# Nanobody Variants Against an ORF6N Domain-Containing Protein

The target is an ORF6N domain-containing protein from Sphingobacteriaceae; the sequence shown may be only one domain of it.

Target sequence: MADRGNIPDEILLNRIYLIREQKVMLDKGLADLYDVKAIRLREQVKRNPDRFPANFMFQLTFEEALNMVSQNAIPSKQQLGGTLPYAITEHGILMLSNVLRSEGAIAMSICIIELFVKLREMMVLHKNVSLLFGTGRKETG

The binder is a nanobody of 114 residues, which meets the target mainly through its three variable loops, CDR1, CDR2 and CDR3.

Starting binder sequence: QVQLVESGGGLVQAEGSLRLSCLVSGDLFSLSSLGWYRQAPGKQREFVARISVIGGIKYADSVRGRFTISKDNSKKTLYLQMGSLQPEDTAVYYCRLDHYGEYWGQGTQVTVSS

Residues are numbered sequentially along each chain, not by an antibody scheme. All structures and binding effects here are computed, taken from a structure prediction model's judgment of the interface; none is measured.

The site on the target combines helix residues (Glu10, Ile11, Asn14, Arg15, Lys28, Gly29, Asp32, Leu33), strand residues (Tyr17, Leu26) and loop residues such as Ile7, Asp35, Ile74 and Pro75. It is therefore partly greasy and partly charged. In the starting binder, CDR1 and CDR2 cover the Ile7, Ile11 and Asp35 side, while CDR3 reaches toward Tyr17, Pro75 and Gln79. In each variant below, the mutated residues are the binder's. Each variant is compared with the current lead, which at first is the starting binder.

1. Would Leu31→Tyr, Val53→Tyr and Gly101→Val together be a step backward for this binder? In the lead, Leu31 (CDR1) lies against the target's Glu10, Ile11 and Asn14, and its backbone hydrogen-bonds to Arg15. Val53 (CDR2) contacts Ile11 and Asp32, and Gly101 (CDR3) lightly grazes Pro75 and Gln79.
Result: Yes, binding is predicted to worsen greatly, and the lead stays. The model finds no placement it trusts, so no new contacts can be read. Two bulky tyrosines may simply be too large for spots that held smaller side chains.

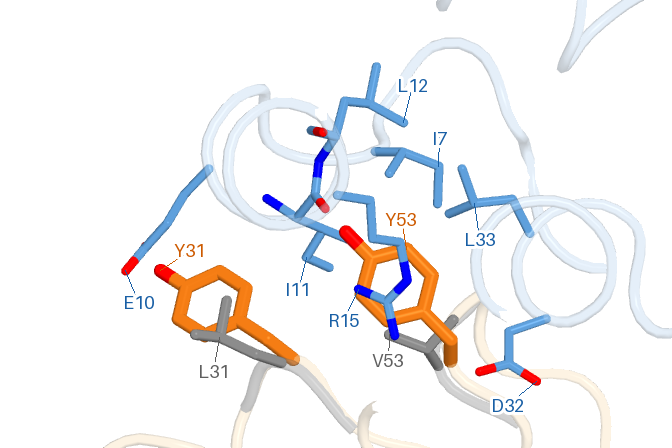
Close-up of Leu31→Tyr and Val53→Tyr laid onto the earlier design's pose, with target residues including Glu10, Ile11, Arg15 and Asp32; old side chains are gray, new ones orange and target residues blue. Here and below, any dashes link polar atoms that lie close in one sampled model; only those that persist from model to model count as bonds in the text.

2. Would Leu34→Met, Val53→Ile and His99→Tyr leave the binder binding the target any differently from the current lead? Leu34 (CDR1) has no steady target contact, Val53 touches the target's Ile11 and Asp32, and His99 (CDR3) hydrogen-bonds to Asn14.
Result: Yes, more weakly, by prediction, so the lead is kept. Ile53 now touches Ile11 and Leu33, and Tyr99 rests on Arg15 and Pro75. The hydrogen bond to Asn14 is gone, which may contribute, though the three mutations cannot be separated.

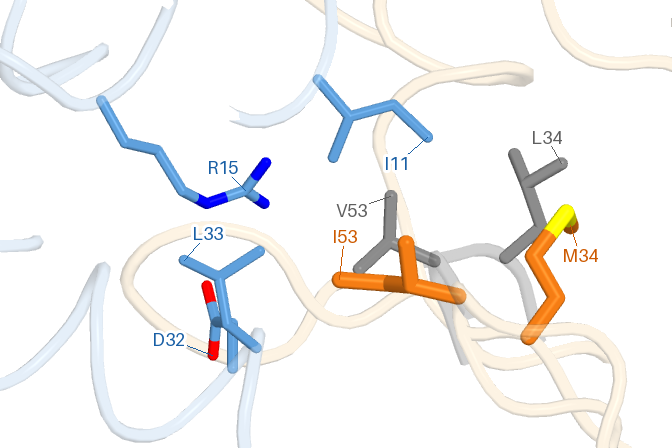
Close-up of Val53→Ile and Leu34→Met, with the target's Ile11, Arg15, Asp32 and Leu33.

3. True or false: Ser52→Gly, Tyr100→Phe and Gly101→Glu strengthen binding to the target. Ser52 (CDR2) makes only light contact with the target's Asp35. Tyr100 (CDR3) covers Tyr17, Leu26, Gly29, Ile74 and Pro75, and Gly101 grazes Pro75 and Gln79.
Result: False; binding is predicted to get much weaker, and the lead is unchanged. The interface is not modelled reliably enough to show new contacts. Glu101 places a charge beside nonpolar Pro75, a possible cost, but the blame cannot be assigned.

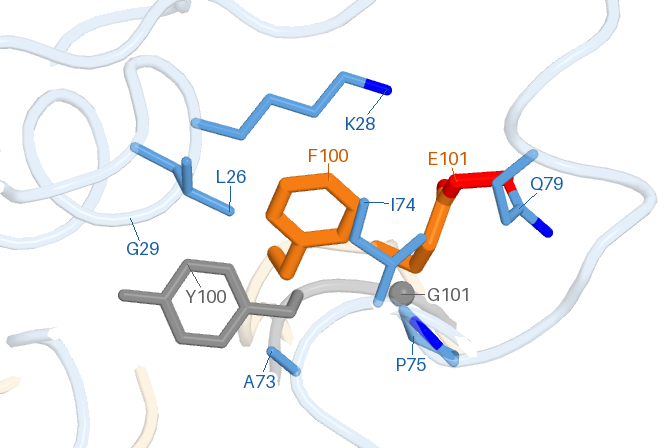
Close-up of Tyr100→Phe and Gly101→Glu, with target residues including Leu26, Ile74, Pro75 and Gln79.

4. Any binding penalty from Leu31→Glu and Ser52→Gly? Leu31 sits against the target's Glu10, Ile11 and Asn14, with its backbone bonded to Arg15; Ser52 has a slight contact with Asp35.
Result: Yes, a large predicted penalty, and the lead remains. The model gives no dependable view of either new residue. An acidic side chain near the target's acidic Glu10 would plausibly be repelled, and it also gives up leucine's greasy surface.

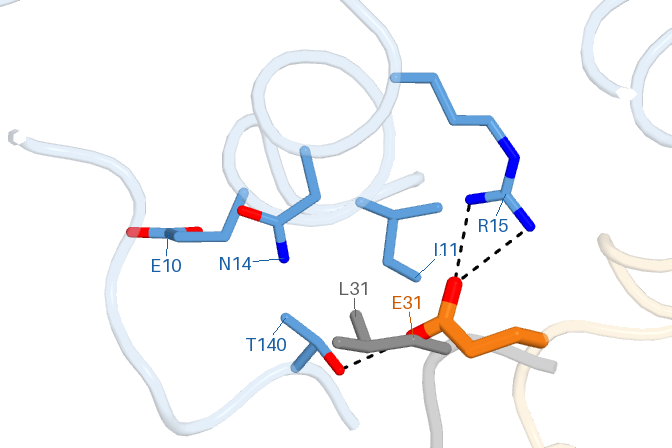
Close-up of Leu31→Glu, with target residues including Glu10, Ile11, Asn14 and Arg15.

5. Do Leu31→Arg and His99→Asn reduce binding to the target? Leu31 makes the same contacts with the target's Glu10, Ile11, Asn14 and Arg15, while His99 hydrogen-bonds to Asn14.
Result: Yes, they are expected to reduce it sharply, so the lead stands. Again no trustworthy contacts emerge. Arginine could in principle attract Glu10, so charge matching alone does not rescue this pair; losing a nonpolar partner for Ile11 may matter more.

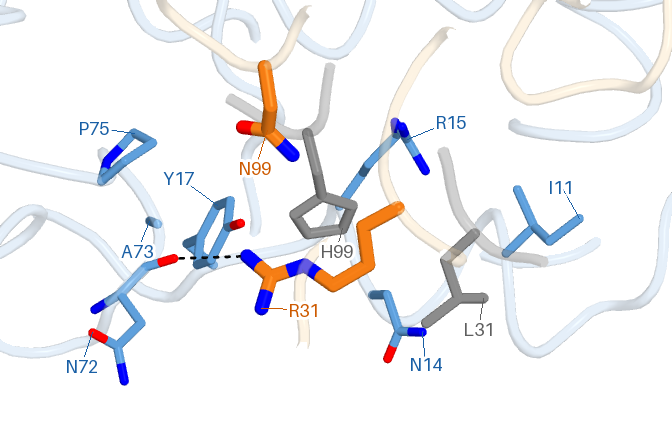
Close-up of Leu31→Arg and His99→Asn, with target residues including Ile11, Asn14, Arg15 and Pro75.

6. If we introduced Ser30→Gly, Leu31→Arg and Arg50→Phe, should we expect the binder to improve? Ser30 (CDR1) lightly meets the target's Ile11. Leu31 contacts Glu10, Ile11 and Asn14 and bonds to Arg15 through its backbone. Arg50 (CDR2) forms a salt bridge with Asp35.
Result: No, a steep decline is predicted, and the lead carries on. New contacts cannot be assigned. Phenylalanine has no charge to pair with Asp35, a likely contributor alongside the change at position 31.

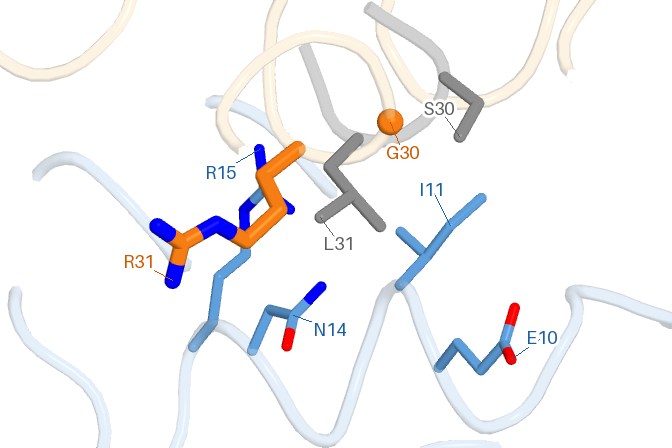
Close-up of Leu31→Arg and Ser30→Gly, with the target's Glu10, Ile11, Asn14 and Arg15.

7. Would Ser30→Glu, Ile54→Val and Tyr100→Leu be a step backward? Ser30 brushes the target's Ile11, Ile54 (CDR2) nestles against Ile7, Leu33 and Met108, and Tyr100 covers Tyr17, Leu26, Gly29, Ile74 and Pro75.
Result: Yes, binding is predicted to fall far below the lead, which is retained. The variant's pose is too uncertain to interpret. Leucine lacks tyrosine's aromatic ring and hydroxyl, so position 100 may be part of the loss.

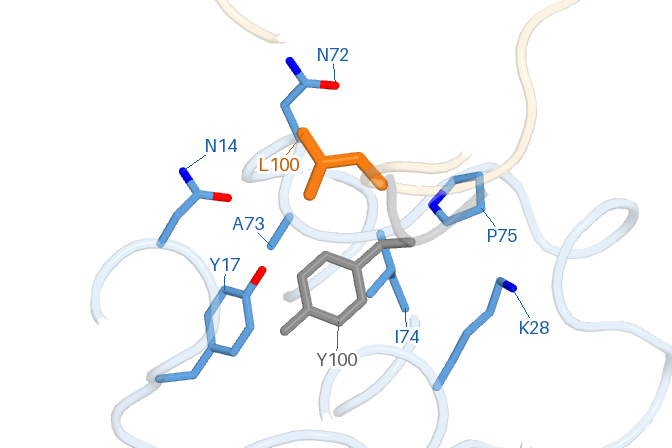
Close-up of Tyr100→Leu laid onto the earlier design's pose, with target residues including Tyr17, Lys28, Ile74 and Pro75.

8. Would Leu31→Val and Ser32→Tyr make the binder hold the target any differently? Leu31 has its usual contacts with the target's Glu10, Ile11, Asn14 and Arg15; Ser32 (CDR1) has no steady one.
Result: Yes, more weakly, according to the model, and the lead stays in place. Val31 keeps every listed contact, and Tyr32 adds one with Arg15. Elsewhere, Ser33 gains a hydrogen bond to Asp32, but His99 loses its bond to Asn14, and Val53 and Ile54 lose contacts with Asp32 and Leu33. Those losses may outweigh the gains.

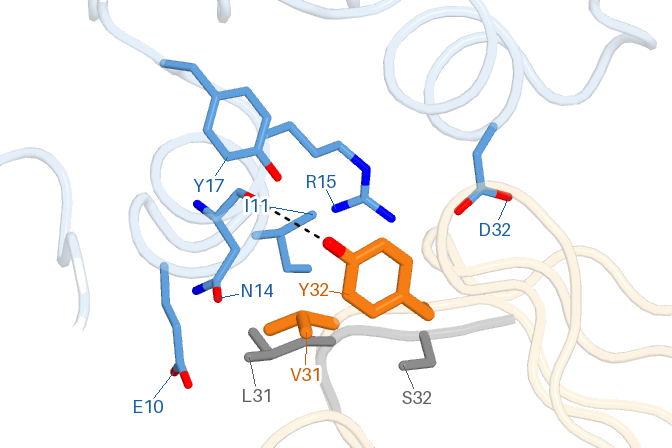
Close-up of Leu31→Val and Ser32→Tyr, with target residues including Glu10, Ile11, Asn14 and Arg15.

9. True or false: Lys58→Leu, Tyr100→Asp and Gly101→Tyr strengthen binding. Lys58 (CDR2) has a faint contact with the target's Asp35. Tyr100 covers Tyr17, Leu26, Gly29, Ile74 and Pro75, and Gly101 just reaches Pro75 and Gln79.
Result: True, binding is predicted to improve, and this variant becomes the current lead with all three mutations. Asp100 hydrogen-bonds to Tyr17 and still touches Leu26, while Tyr101 covers Pro75 and hydrogen-bonds to Gln79. Leu58 has no steady contact. Tyrosine's ring and polar hydroxyl plausibly suit this proline and glutamine pair, but no mutation is tested alone.

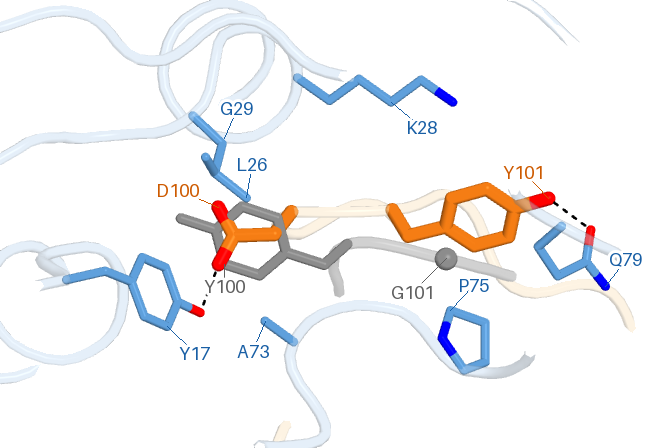
Close-up of Tyr100→Asp and Gly101→Tyr, with target residues including Tyr17, Leu26, Pro75 and Gln79.

10. Any binding penalty from Leu31→Asp, Asp98→Arg and Tyr101→Trp? Leu31 still touches the target's Glu10, Ile11 and Asn14, with its backbone bonded to Arg15. Asp98 (CDR3) is marginally in contact with Arg15 and Asp32. Tyr101 covers Pro75 and bonds to Gln79.
Result: Yes, a severe one by prediction, so the lead is not replaced. The new side chains cannot be placed with confidence. Asp31 would bring negative charge near Glu10, a plausible problem, though the other two mutations may share the blame.

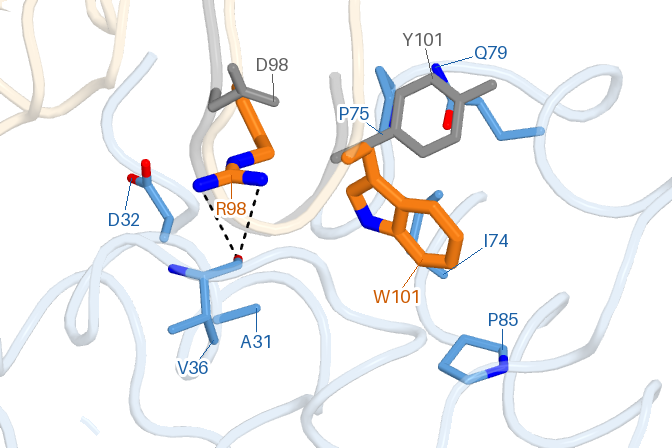
Close-up of Tyr101→Trp and Asp98→Arg, with target residues including Asp32, Ile74, Pro75 and Gln79.

11. Do Ser30→Ile, Ile54→Arg and Tyr101→Glu reduce binding to the target? Ser30 lightly touches the target's Ile11, Ile54 now rests on Ile7, and Tyr101 covers Pro75 while bonding to Gln79.
Result: Yes, a large reduction is predicted, and the lead holds its place. No reliable contacts are available. Arginine puts a charge where a greasy side chain met Ile7, and glutamate has no ring to offer Pro75; either could hurt.

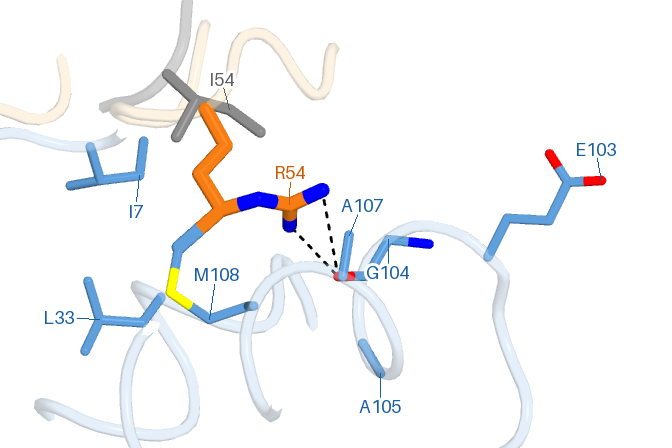
Close-up of Ile54→Arg, with target residues including Ile7, Leu33 and Met108.

12. If we introduced Leu28→Tyr and Ile54→Leu, should we expect a better binder? Leu28 (CDR1) is at the edge of contact with the target's Asn14, and Ile54 lies on Ile7.
Result: No, expect a marked decline in predicted binding; the lead is untouched. The model cannot settle the interface. Leucine is as greasy as isoleucine and similar in size, so the known contacts do not explain the scale of the drop.

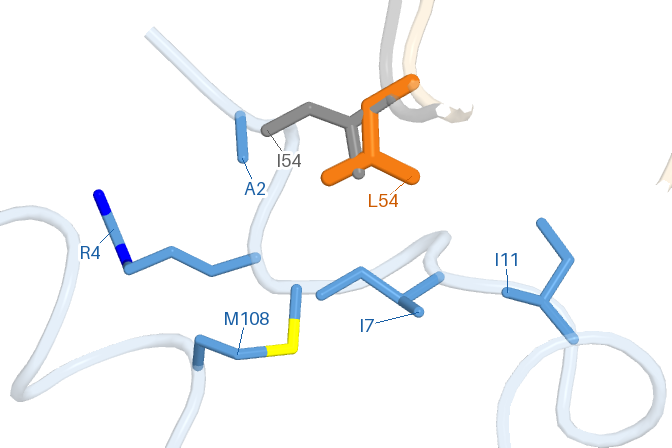
Close-up of Ile54→Leu, with target residues including Arg4, Ile7, Ile11 and Met108.

13. Would Asp98→Arg, Glu102→Asp and Tyr103→Phe be a step backward? Asp98 barely meets the target's Arg15 and Asp32, Glu102 (CDR3) has no steady contact, and Tyr103 (CDR3) sits on Pro75.
Result: Yes, binding is predicted to worsen, and the lead continues. Arg98 now lies against Asp32, the backbone of Asp102 bonds to Gln79, and Phe103 keeps Pro75. However, Ser33 loses its hydrogen bond to Asp32, which may offset what is gained.

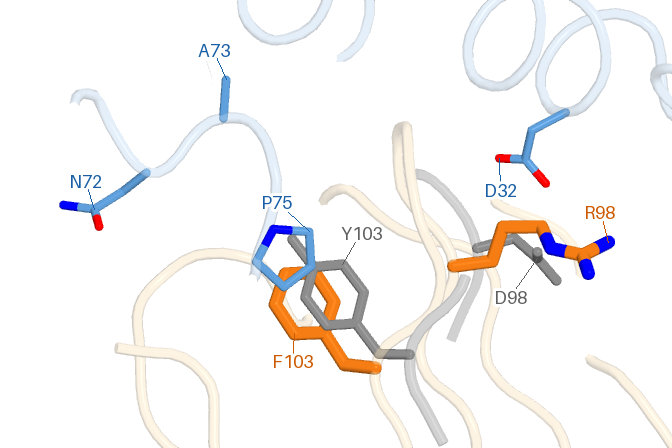
Close-up of Asp98→Arg and Tyr103→Phe, with the target's Asp32, Asn72, Ala73 and Pro75.

14. Would Ser33→Tyr, Asp100→Ile and Glu102→Tyr change how strongly the binder holds the target? Ser33 (CDR1) hydrogen-bonds to the target's Asp32, Asp100 bonds to Tyr17 and touches Leu26, and Glu102 has no steady contact.
Result: Yes, it binds much more weakly in the prediction, and the lead is kept. Its contacts are unresolved. Isoleucine's side chain cannot hydrogen-bond to Tyr17 as aspartate does, a probable part of the loss.

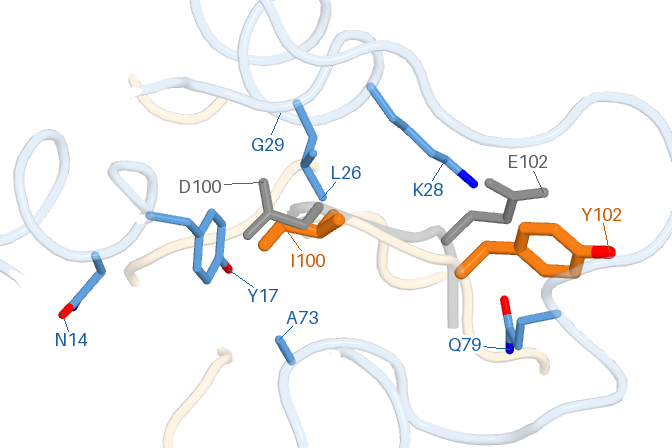
Close-up of Asp100→Ile and Glu102→Tyr, with target residues including Tyr17, Leu26, Lys28 and Gln79.

15. True or false: Ser30→Asn and Asp100→Gln strengthen binding to the target. Ser30 makes slight contact with the target's Ile11; Asp100 hydrogen-bonds to Tyr17 and also touches Leu26.
Result: True, binding is predicted to improve, and both mutations enter the new current lead. Asn30 has the same slight contact as before. Gln100 keeps the bond to Tyr17, reaches Lys28 and Gly29, and adds a backbone hydrogen bond to Asp32. Ser33's bond to Asp32 and His99's contact with Asn14 drop out. Glutamine's longer, uncharged but polar side chain may explain the wider reach.

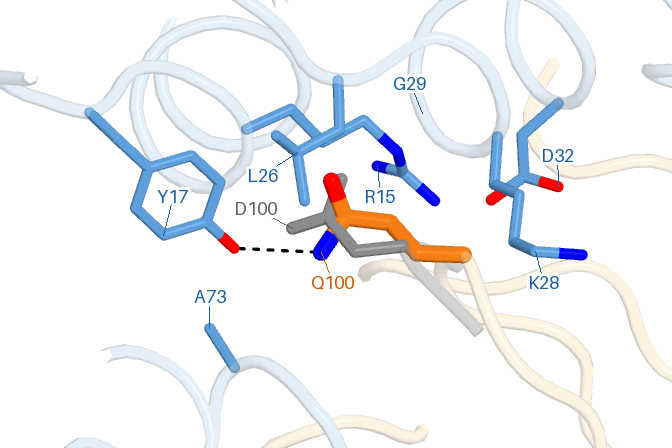
Close-up of Asp100→Gln, with target residues including Tyr17, Lys28, Gly29 and Asp32.

16. Any binding penalty from Ile54→Leu, Gln100→Phe and Tyr101→Asp? Ile54 lies on the target's Arg4 and Ile7. Gln100 bonds to Tyr17 and Asp32 and touches Lys28 and Gly29. Tyr101 covers Lys28, Ile74, Pro75 and Gln79.
Result: Yes, a heavy predicted penalty, and the lead is unchanged. No pose is clear enough to read. Phenylalanine's side chain cannot hydrogen-bond to Tyr17, and aspartate lacks tyrosine's broad ring, so both CDR3 changes are plausible culprits.

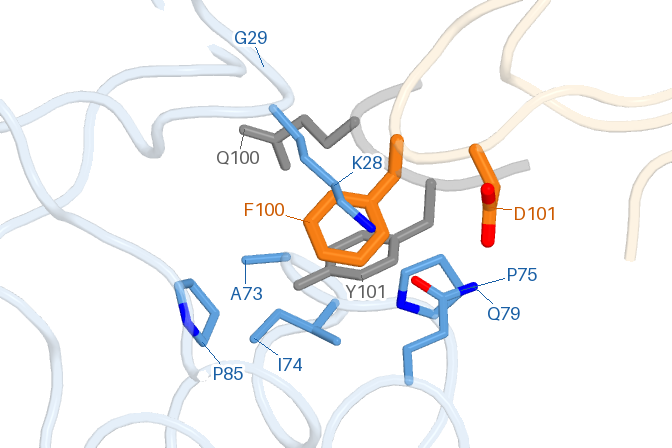
Close-up of Gln100→Phe and Tyr101→Asp, with target residues including Lys28, Ile74, Pro75 and Gln79.

The overall best is the lead from variant 15, which carries Ser30→Asn, Lys58→Leu, Tyr100→Gln and Gly101→Tyr relative to the start. It is predicted to bind far better than the starting binder, with moderate confidence in its interface.

Final binder sequence: QVQLVESGGGLVQAEGSLRLSCLVSGDLFNLSSLGWYRQAPGKQREFVARISVIGGILYADSVRGRFTISKDNSKKTLYLQMGSLQPEDTAVYYCRLDHQYEYWGQGTQVTVSS

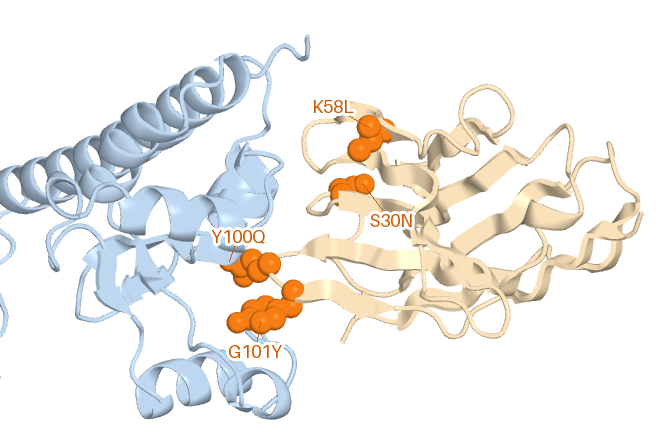
The whole final complex, with the target in pale blue, the binder in pale orange and the side chains that differ from the start as orange spheres.

What this target wants from a binder

The predictions favor a greasy CDR1 and CDR2 surface joined to a polar and aromatic CDR3. At position 31, leucine suits the target's Glu10, Ile11 and Asn14. Valine preserves those contacts, though its variant is weaker, and every variant with tyrosine or a charged residue there falls far behind. At position 54, isoleucine is best left alone: valine, leucine and arginine all appear in poor variants. Val53 also fares best unchanged, and Arg50 is worth keeping for its salt bridge with Asp35.

In CDR3, position 100 favors a polar side chain that can hydrogen-bond to Tyr17, with glutamine ahead of aspartate; phenylalanine, leucine and isoleucine all sit in failing variants. Position 101 favors tyrosine over Pro75 and Gln79, while acidic residues, valine and tryptophan do poorly in the combinations tried. His99, with its hydrogen bond to Asn14, is also best retained.

Because every variant combines mutations, these are leanings rather than isolated effects. The contributions of Asn30 and Leu58 are especially unclear, since neither gains a firm contact. The safest reading is to avoid charge at 31 and 54, keep the Asp35 salt bridge, and pair a polar residue at 100 with tyrosine at 101.